The starting design is a 116-residue nanobody that lies against a largely helical face of a DUF6455 domain-containing protein from Rhodobacterales. Its structures and the effects of its mutations all come from prediction, and real binding may differ.

Target: MKDKALHLGDPELHFWLTRSVARAMGVDLSAAMARGLLSAEDYAAMVARCQSCPHVARCTAWLGHGALQHGKPLDACAHREILERLQ

Starting binder: QVQLQESGGGLVQPGGSLRLSCAASGDISSIELDGWYRQSPGKQRELVATISKGGKTYHVYSVKGRFTISRENAKNAWYLQMNSLKPEDTGVYYCHAIGPGFRPSWGQGTQVTVSS

Predicted starting complex, target first:
């Protein structure tokens, strides 16, 4: 029997991280959804992928230094591609 | 604020079926997506299935073909029909809603146990 080795983070944290990364990249999630560019299903899938992220500490540190960063998330961030398309 | 209440959990043998229900109350007009998460012992809650306002459904791979989410708009309720249950489906099932501001709301959870 193959055990699932997936480590999942707390979904409350990952909903917050997802919203925070979007804000740091200048993406207005409400506007994107209103324009049909992001569905509620897409958002739920984003958070689910974020729950598997092994880089929470680095992400949190990046968000904490956001005033000094220029809107680029970590290279490995699951949100990078989709949020860049919504900029 | 939205309040969610699950029901329908229980003990069932492998291969059996259960139907979970979630009733929503409060500011339900703001809900954009409804769903179910589950939490196995010692693990975090993970997504199981979603249904959008327009009726579009999504099921994670491990339950696709066995579980079906549905929504009854007139009753502000959604359901998870679980067929062909396996011991690995054991856990606490939470109904879940996404409303304005992309904030989640959660029910209190209902226990599903699949055991001989």
């Amino acid at each position: 029997m193959k055990d699932k080795a997936l480590h999942l983070g707390d979904p409350e944290l990952h909903f917050w991280l997802t919203r925070s990364v979007a804000r740091a990249m200048g993406v207005d999630l409400s506007a994107a959804m209103a324009r049909g560019l992001l569905s509620a299903e897409d958002y739920a899938a984003m958070v689910a992928r974020c729950q598997s992220c092994p880089h929470v500490a680095r992400c949190t540190a990046w968000l904490g230094h956001g005033a000094l960063q220029h809107g680029k998330p970590l290279d490995a961030c699951a949100h990078r591609e989709i949020l860049e398309r919504l900029q | 604020q939205v309040q969610l209440q699950e029901s329908g959990g229980g003990l069932v043998q492998p291969g059996g079926s259960l139907r979970l229900s979630c009733a929503a109350s409060g500011d339900i007009s703001s809900i954009e997506l409804d769903g179910w998460y589950r939490q196995s012992p010692g693990k975090q809650r993970e997504l199981v299935a979603t249904i959008s306002k327009g009726g579009k459904t999504y099921h994670v791979y491990s339950v696709k073909g066995r579980f079906t989410i549905s929504r009854e708009n007139a009753k502000n309720a959604w359901y998870l029909q679980m067929n062909s249950l396996k011991p690995e489906d054991t856990g606490v099932y939470y109904c879940h809603a996404i409303g304005p501001g992309f904030r989640p709301s959660w029910g209190q959870g209902t226990q599903v146990t699949v055991s001989s």

Numbering is sequential along each chain. CDR3 occupies the middle of the site: H96, I98 and P104 gather around the target's F15, while F102 reaches toward its M33 and Y43. On one side, CDR1 and CDR2 meet target A40 and E41. On the other is the framework, where Y37, R45 and W106 surround target P11 and Q44 rests on the L8–D10 loop. R45 also forms a salt bridge with target D10 and a backbone hydrogen bond with Q51, and W106 hydrogen-bonds to target E12.

Each variant is compared with the template, the best design so far, and every mutation is in the binder.

We begin with I98→L, in a CDR3 side chain that lies against target F15 and Y43. The variant is predicted to stick less well than the template. It cannot be docked reliably, so its contacts are unknown. Leucine has the same volume as isoleucine but branches farther out, which suggests that shape matters beside these two rings.

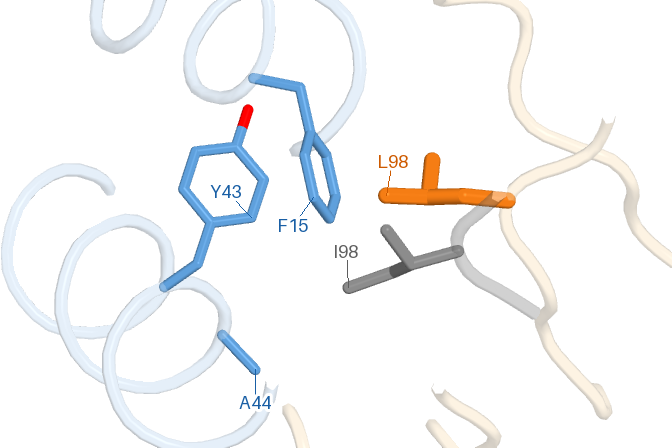
I98→L is overlaid on the template's pose near target F15, Y43 and A44, with the old side chain gray, the new one orange and target residues blue. Throughout, dashed lines are the polar contacts of just the one model drawn; only those that persist from model to model count as bonds in the text.

P104→W replaces the proline that touches target F15. Against the template, it is predicted to make a far poorer binder, with no dependable placement. Proline is compact and restrains the backbone, and tryptophan probably gives up both advantages.

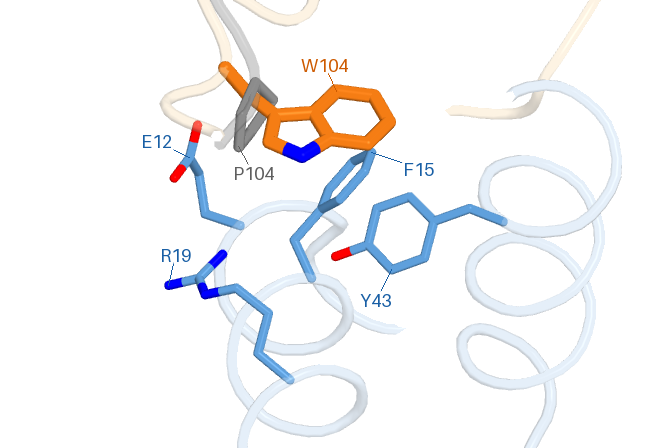
P104→W is superposed on the template's pose beside target E12, F15, R19 and Y43.

S52→Y comes paired with F102→S. S52 hydrogen-bonds to target E41, while F102 contacts target R19, L29, S30, M33 and Y43 and makes a backbone hydrogen bond with Y43. The pair is predicted to reduce affinity sharply, and the complex is left uncertain. Serine would strip nonpolar cover from that patch and tyrosine might crowd E41, but the two effects cannot be separated.

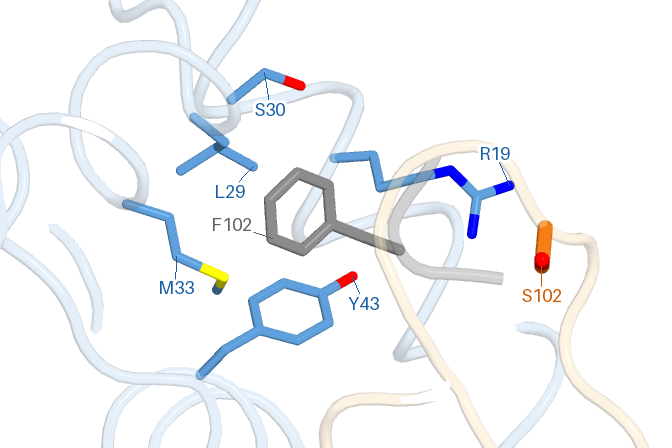
F102→S is shown on the template's pose among target R19, L29, S30, M33 and Y43.

L33→N and P104→G alter the CDR1 leucine resting on target A40 and E41 and the proline beside target F15. Carrying both, the binder is predicted to be weaker than the template. No clear docking emerges. Asparagine makes a nonpolar contact polar and glycine loosens the loop, and either could be responsible.

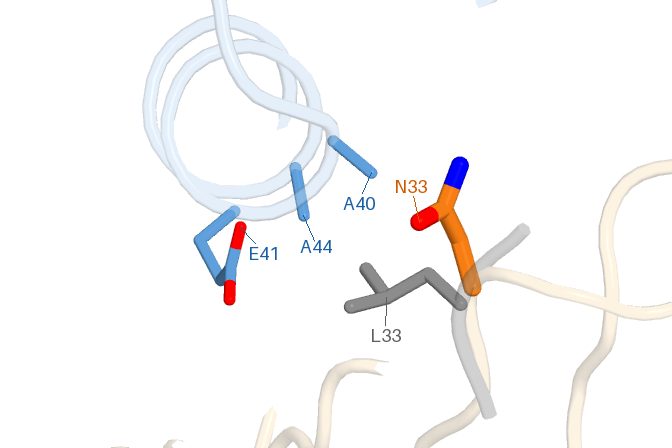
L33→N is overlaid on the template's pose near target A40, E41 and A44.

S52→R and G101→T change the hydrogen-bond partner of target E41 and a glycine that only grazes target R19. With these, binding is expected to fall far below the template's, and the binder's position is unresolved. Arginine offers a complementary charge but may be too long here. Alternatively, threonine may distort the CDR3 turn.

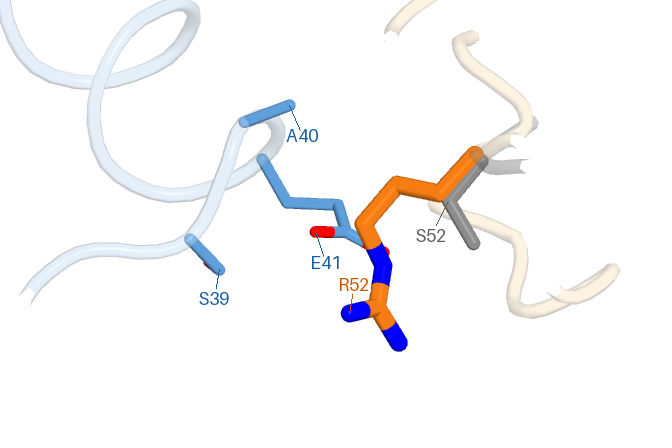
S52→R is placed on the template's pose beside target S39, A40 and E41.

L33→Y and K56→R both affect the edge of the site, where L33 meets target A40 and E41 and K56 also touches E41. The predicted result is much poorer binding, without a trustworthy pose. Since arginine keeps the positive charge, the bulky tyrosine is the more natural suspect, though this pair cannot establish that.

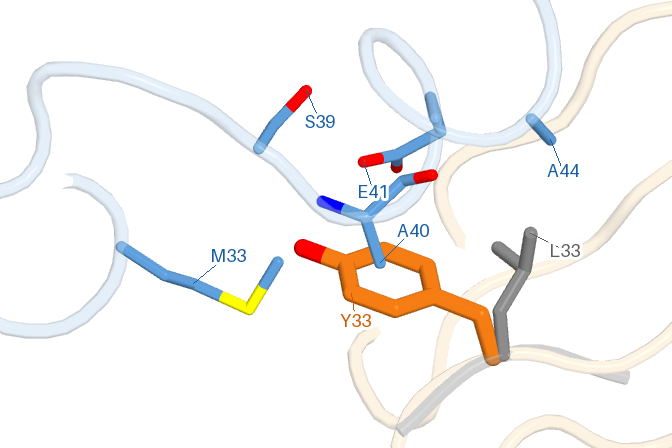
L33→Y is shown on the template's pose with target M33, A40, E41 and A44.

F102→V and P104→K replace the ring over target L29, M33 and Y43 and the proline against target F15. This binder is predicted to hold on far more weakly than the template, and it finds no convincing seat. Valine may not reach far enough into the patch, while lysine brings positive charge into the neighborhood of target R19.

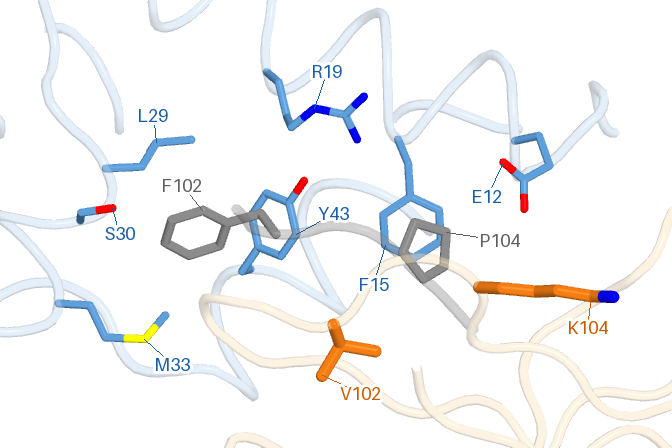
F102→V and P104→K are overlaid on the template's pose near target F15, R19, L29, M33 and Y43.

I98→V trims one carbon from the side chain touching target F15 and Y43. Relative to the template, the prediction is a far poorer binder, again of uncertain orientation. Valine keeps the branching and loses reach, whereas leucine keeps the volume and changes the branching. The site apparently needs both features of isoleucine.

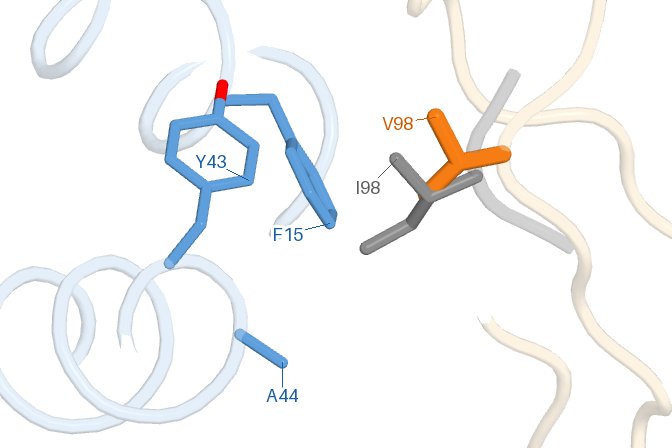
I98→V is superposed on the template's pose beside target F15, Y43 and A44.

L33→K and S52→L change the leucine against target A40 and E41 and the serine bonded to E41. Together they are predicted to be strongly affinity-reducing, and no contacts can be assigned. Lysine could in principle pair with E41, but its charge may end up against nonpolar surface, and leucine cannot make serine's hydrogen bond.

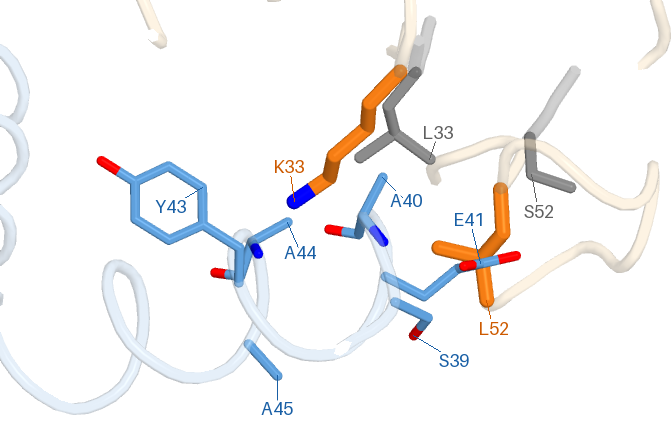
L33→K and S52→L are shown on the template's pose near target A40, E41, Y43 and A44.

L33→V shortens the contact with target A40 and E41, and P104→D puts an acid in place of the proline on target F15. With both, the binder is expected to be much weaker than the template. Its placement is unreliable. Valine may leave a gap, and aspartate is a poor partner for an aromatic face.

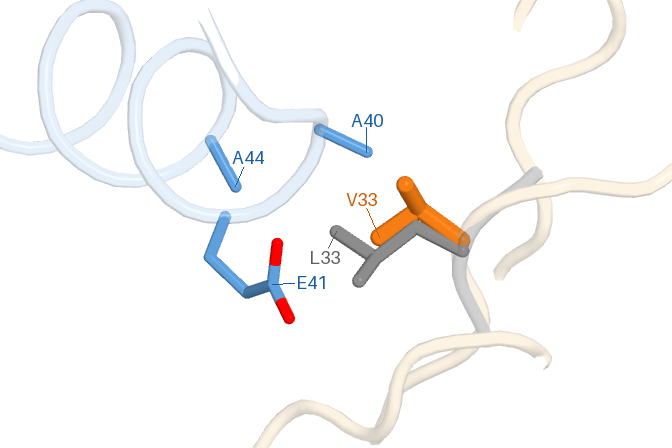
L33→V is overlaid on the template's pose with target A40, E41 and A44.

P104→Y exchanges the proline next to target F15 for an aromatic residue. Binding is expected to decrease relative to the template, though less severely than with tryptophan. There is no credible pose to inspect, but with both aromatics losing ground, proline's compact, rigid shape seems worth more than a second ring near F15.

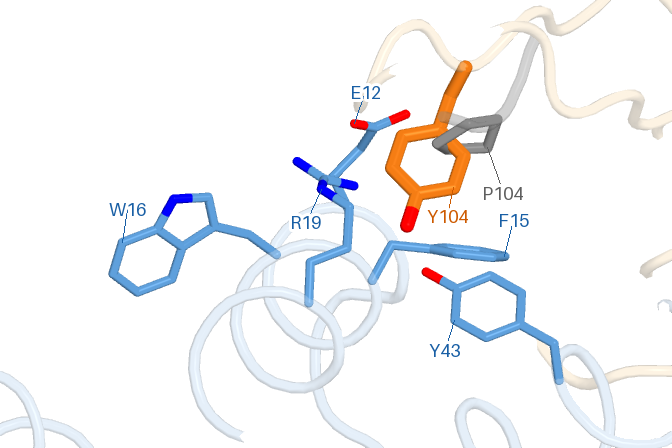
P104→Y is placed on the template's pose near target E12, F15, W16, R19 and Y43.

L33→F enlarges the residue on target A40 and E41 while keeping it hydrophobic. The prediction comes down to much poorer binding, with no settled complex. Because this mutation stands alone, it indicates that hydrophobicity is not sufficient at 33. A flat, rigid ring probably fits badly against this helix.

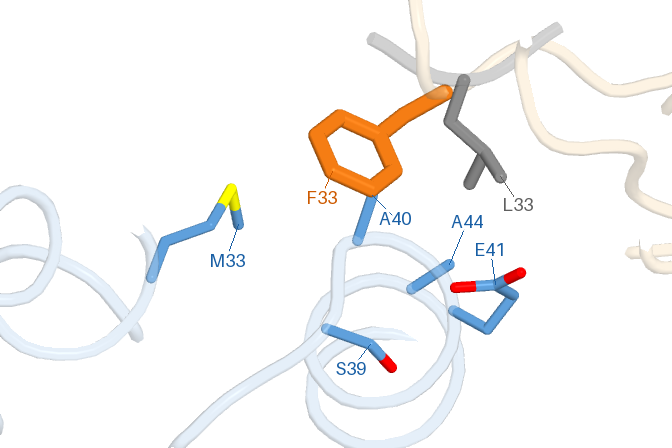
L33→F is shown on the template's pose beside target M33, A40, E41 and A44.

R103→E reverses a CDR3 charge that sits close to the like charge of target R19. The variant is predicted to stick about as well as the template, so the mutation is not kept. E103 only skims R19 and forms no salt bridge. Both side chains may be solvated enough that the apparent repulsion costs little.

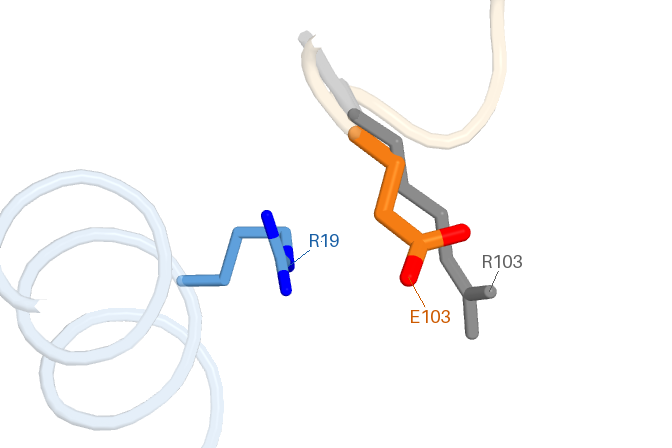
R103→E is shown with target R19.

E32→S and G101→E change two peripheral residues, which lightly brush target A40 and R19 respectively. Against the template, they are predicted to give a better binder, and this variant becomes the new template. S32 and E101 remain just as marginal, so the contacts do not explain the gain. Moving an acid away from the vicinity of target E41 and adding one toward R19 may help at long range, but neither mutation can be credited alone.

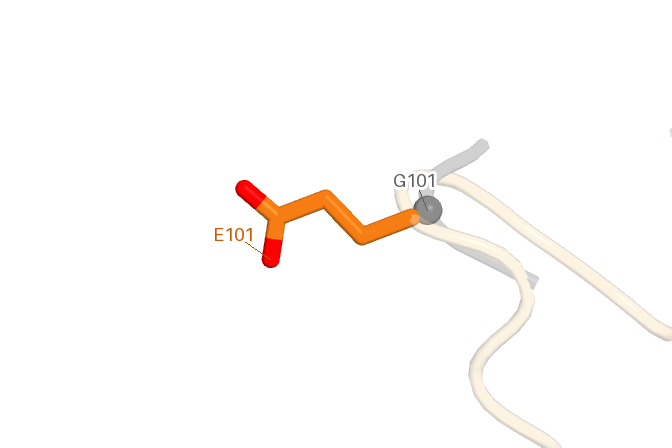
G101→E is shown with no target residue near enough to be drawn.

On this template, H96→N and F102→T replace the histidine against target F15 and the ring spanning target R19, L29, S30, M33 and Y43. The predicted effect is a large loss of affinity, and the docking becomes doubtful. Both replacements are smaller and polar, so they probably leave two hydrophobic patches poorly covered.

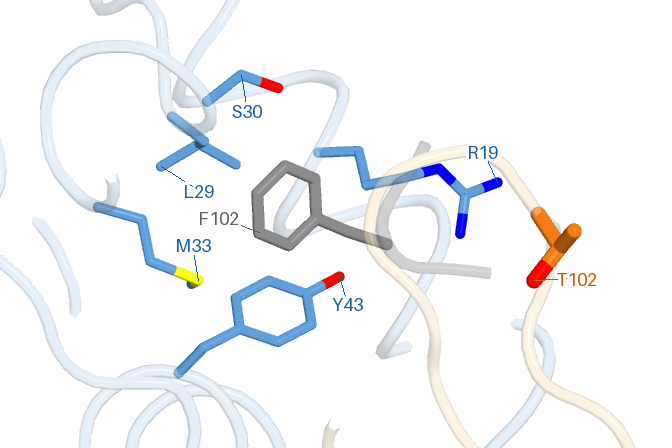
F102→T is overlaid on the template's pose among target R19, L29, S30, M33 and Y43.

F102→L changes that same ring, with its broad contact centered on target L29, M33 and Y43. Carrying it, the binder is predicted to be stronger than the template, and it takes over that role with S32 and E101 retained. L102 keeps those three contacts and the backbone hydrogen bond to Y43, but no longer touches R19 or S30. Leucine plausibly fits the nonpolar center without pressing on its polar rim. The shorter serine, valine and threonine may fall short of that center, although each came with a second mutation.

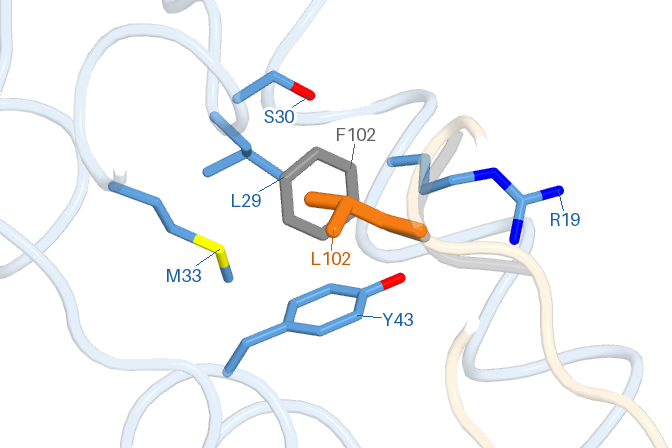
F102→L is shown among target R19, L29, S30, M33 and Y43.

L33→H puts a polar ring in place of the leucine on target A40 and E41. Binding is expected to drop far below the template's, and the mutation is not kept. The binder shifts: H33 now lies against target R19, and framework Y37 loses its contact with target P11. As with phenylalanine, a ring seems not to suit leucine's seat, and here the disturbance extends across the interface.

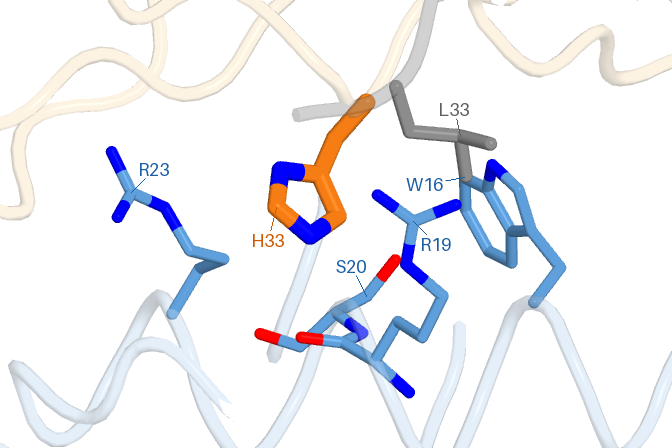
L33→H is shown near target W16, R19, S20 and R23, with the previous binder overlaid on the new pose.

The best design overall carries E32→S, G101→E and F102→L.

Final binder: QVQLQESGGGLVQPGGSLRLSCAASGDISSISLDGWYRQSPGKQRELVATISKGGKTYHVYSVKGRFTISRENAKNAWYLQMNSLKPEDTGVYYCHAIGPELRPSWGQGTQVTVSS

It is predicted to bind far better than the starting design, although its modelled interface is only moderately certain. The starting framework contacts persist, I98 now also reaches target A44, and W106 also reaches target F15. S52 and K56 no longer make appreciable contact with target E41.

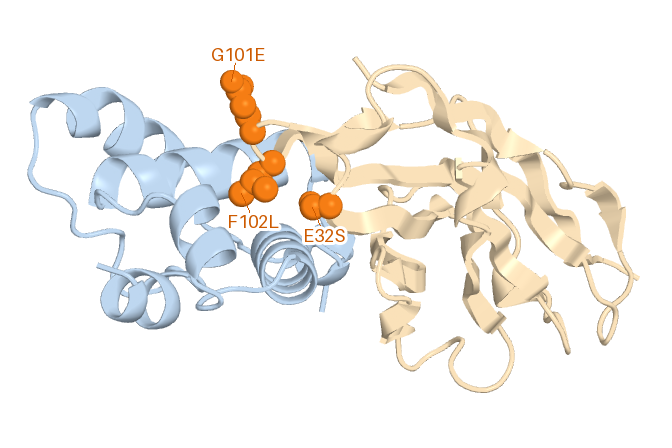
The final complex shows the target in pale blue and the binder in pale orange, with side chains that differ from the start as orange spheres.

For this target, the predictions favor closely fitted nonpolar side chains over added bulk. The binder does best with isoleucine at 98 against target F15 and Y43, proline at 104 beside F15, leucine at 102 over target L29, M33 and Y43, and leucine at 33 against target A40 and E41. Binder H96 and the framework residues Y37, Q44, R45 and W106 complete the interface, covering target F15 and P11 and supplying polar links to D10, E12 and Q51. None of these five is tested alone, so the case for keeping them is mainly structural.

At the binder's rim, S32 and E101 are favored as a pair, and either charge is tolerated at 103. The predictions argue against rings at 33, aromatics at 104 and even conservative swaps at 98. With less certainty, since the evidence comes from paired mutations, they also disfavor short side chains at 102 and large ones at 52.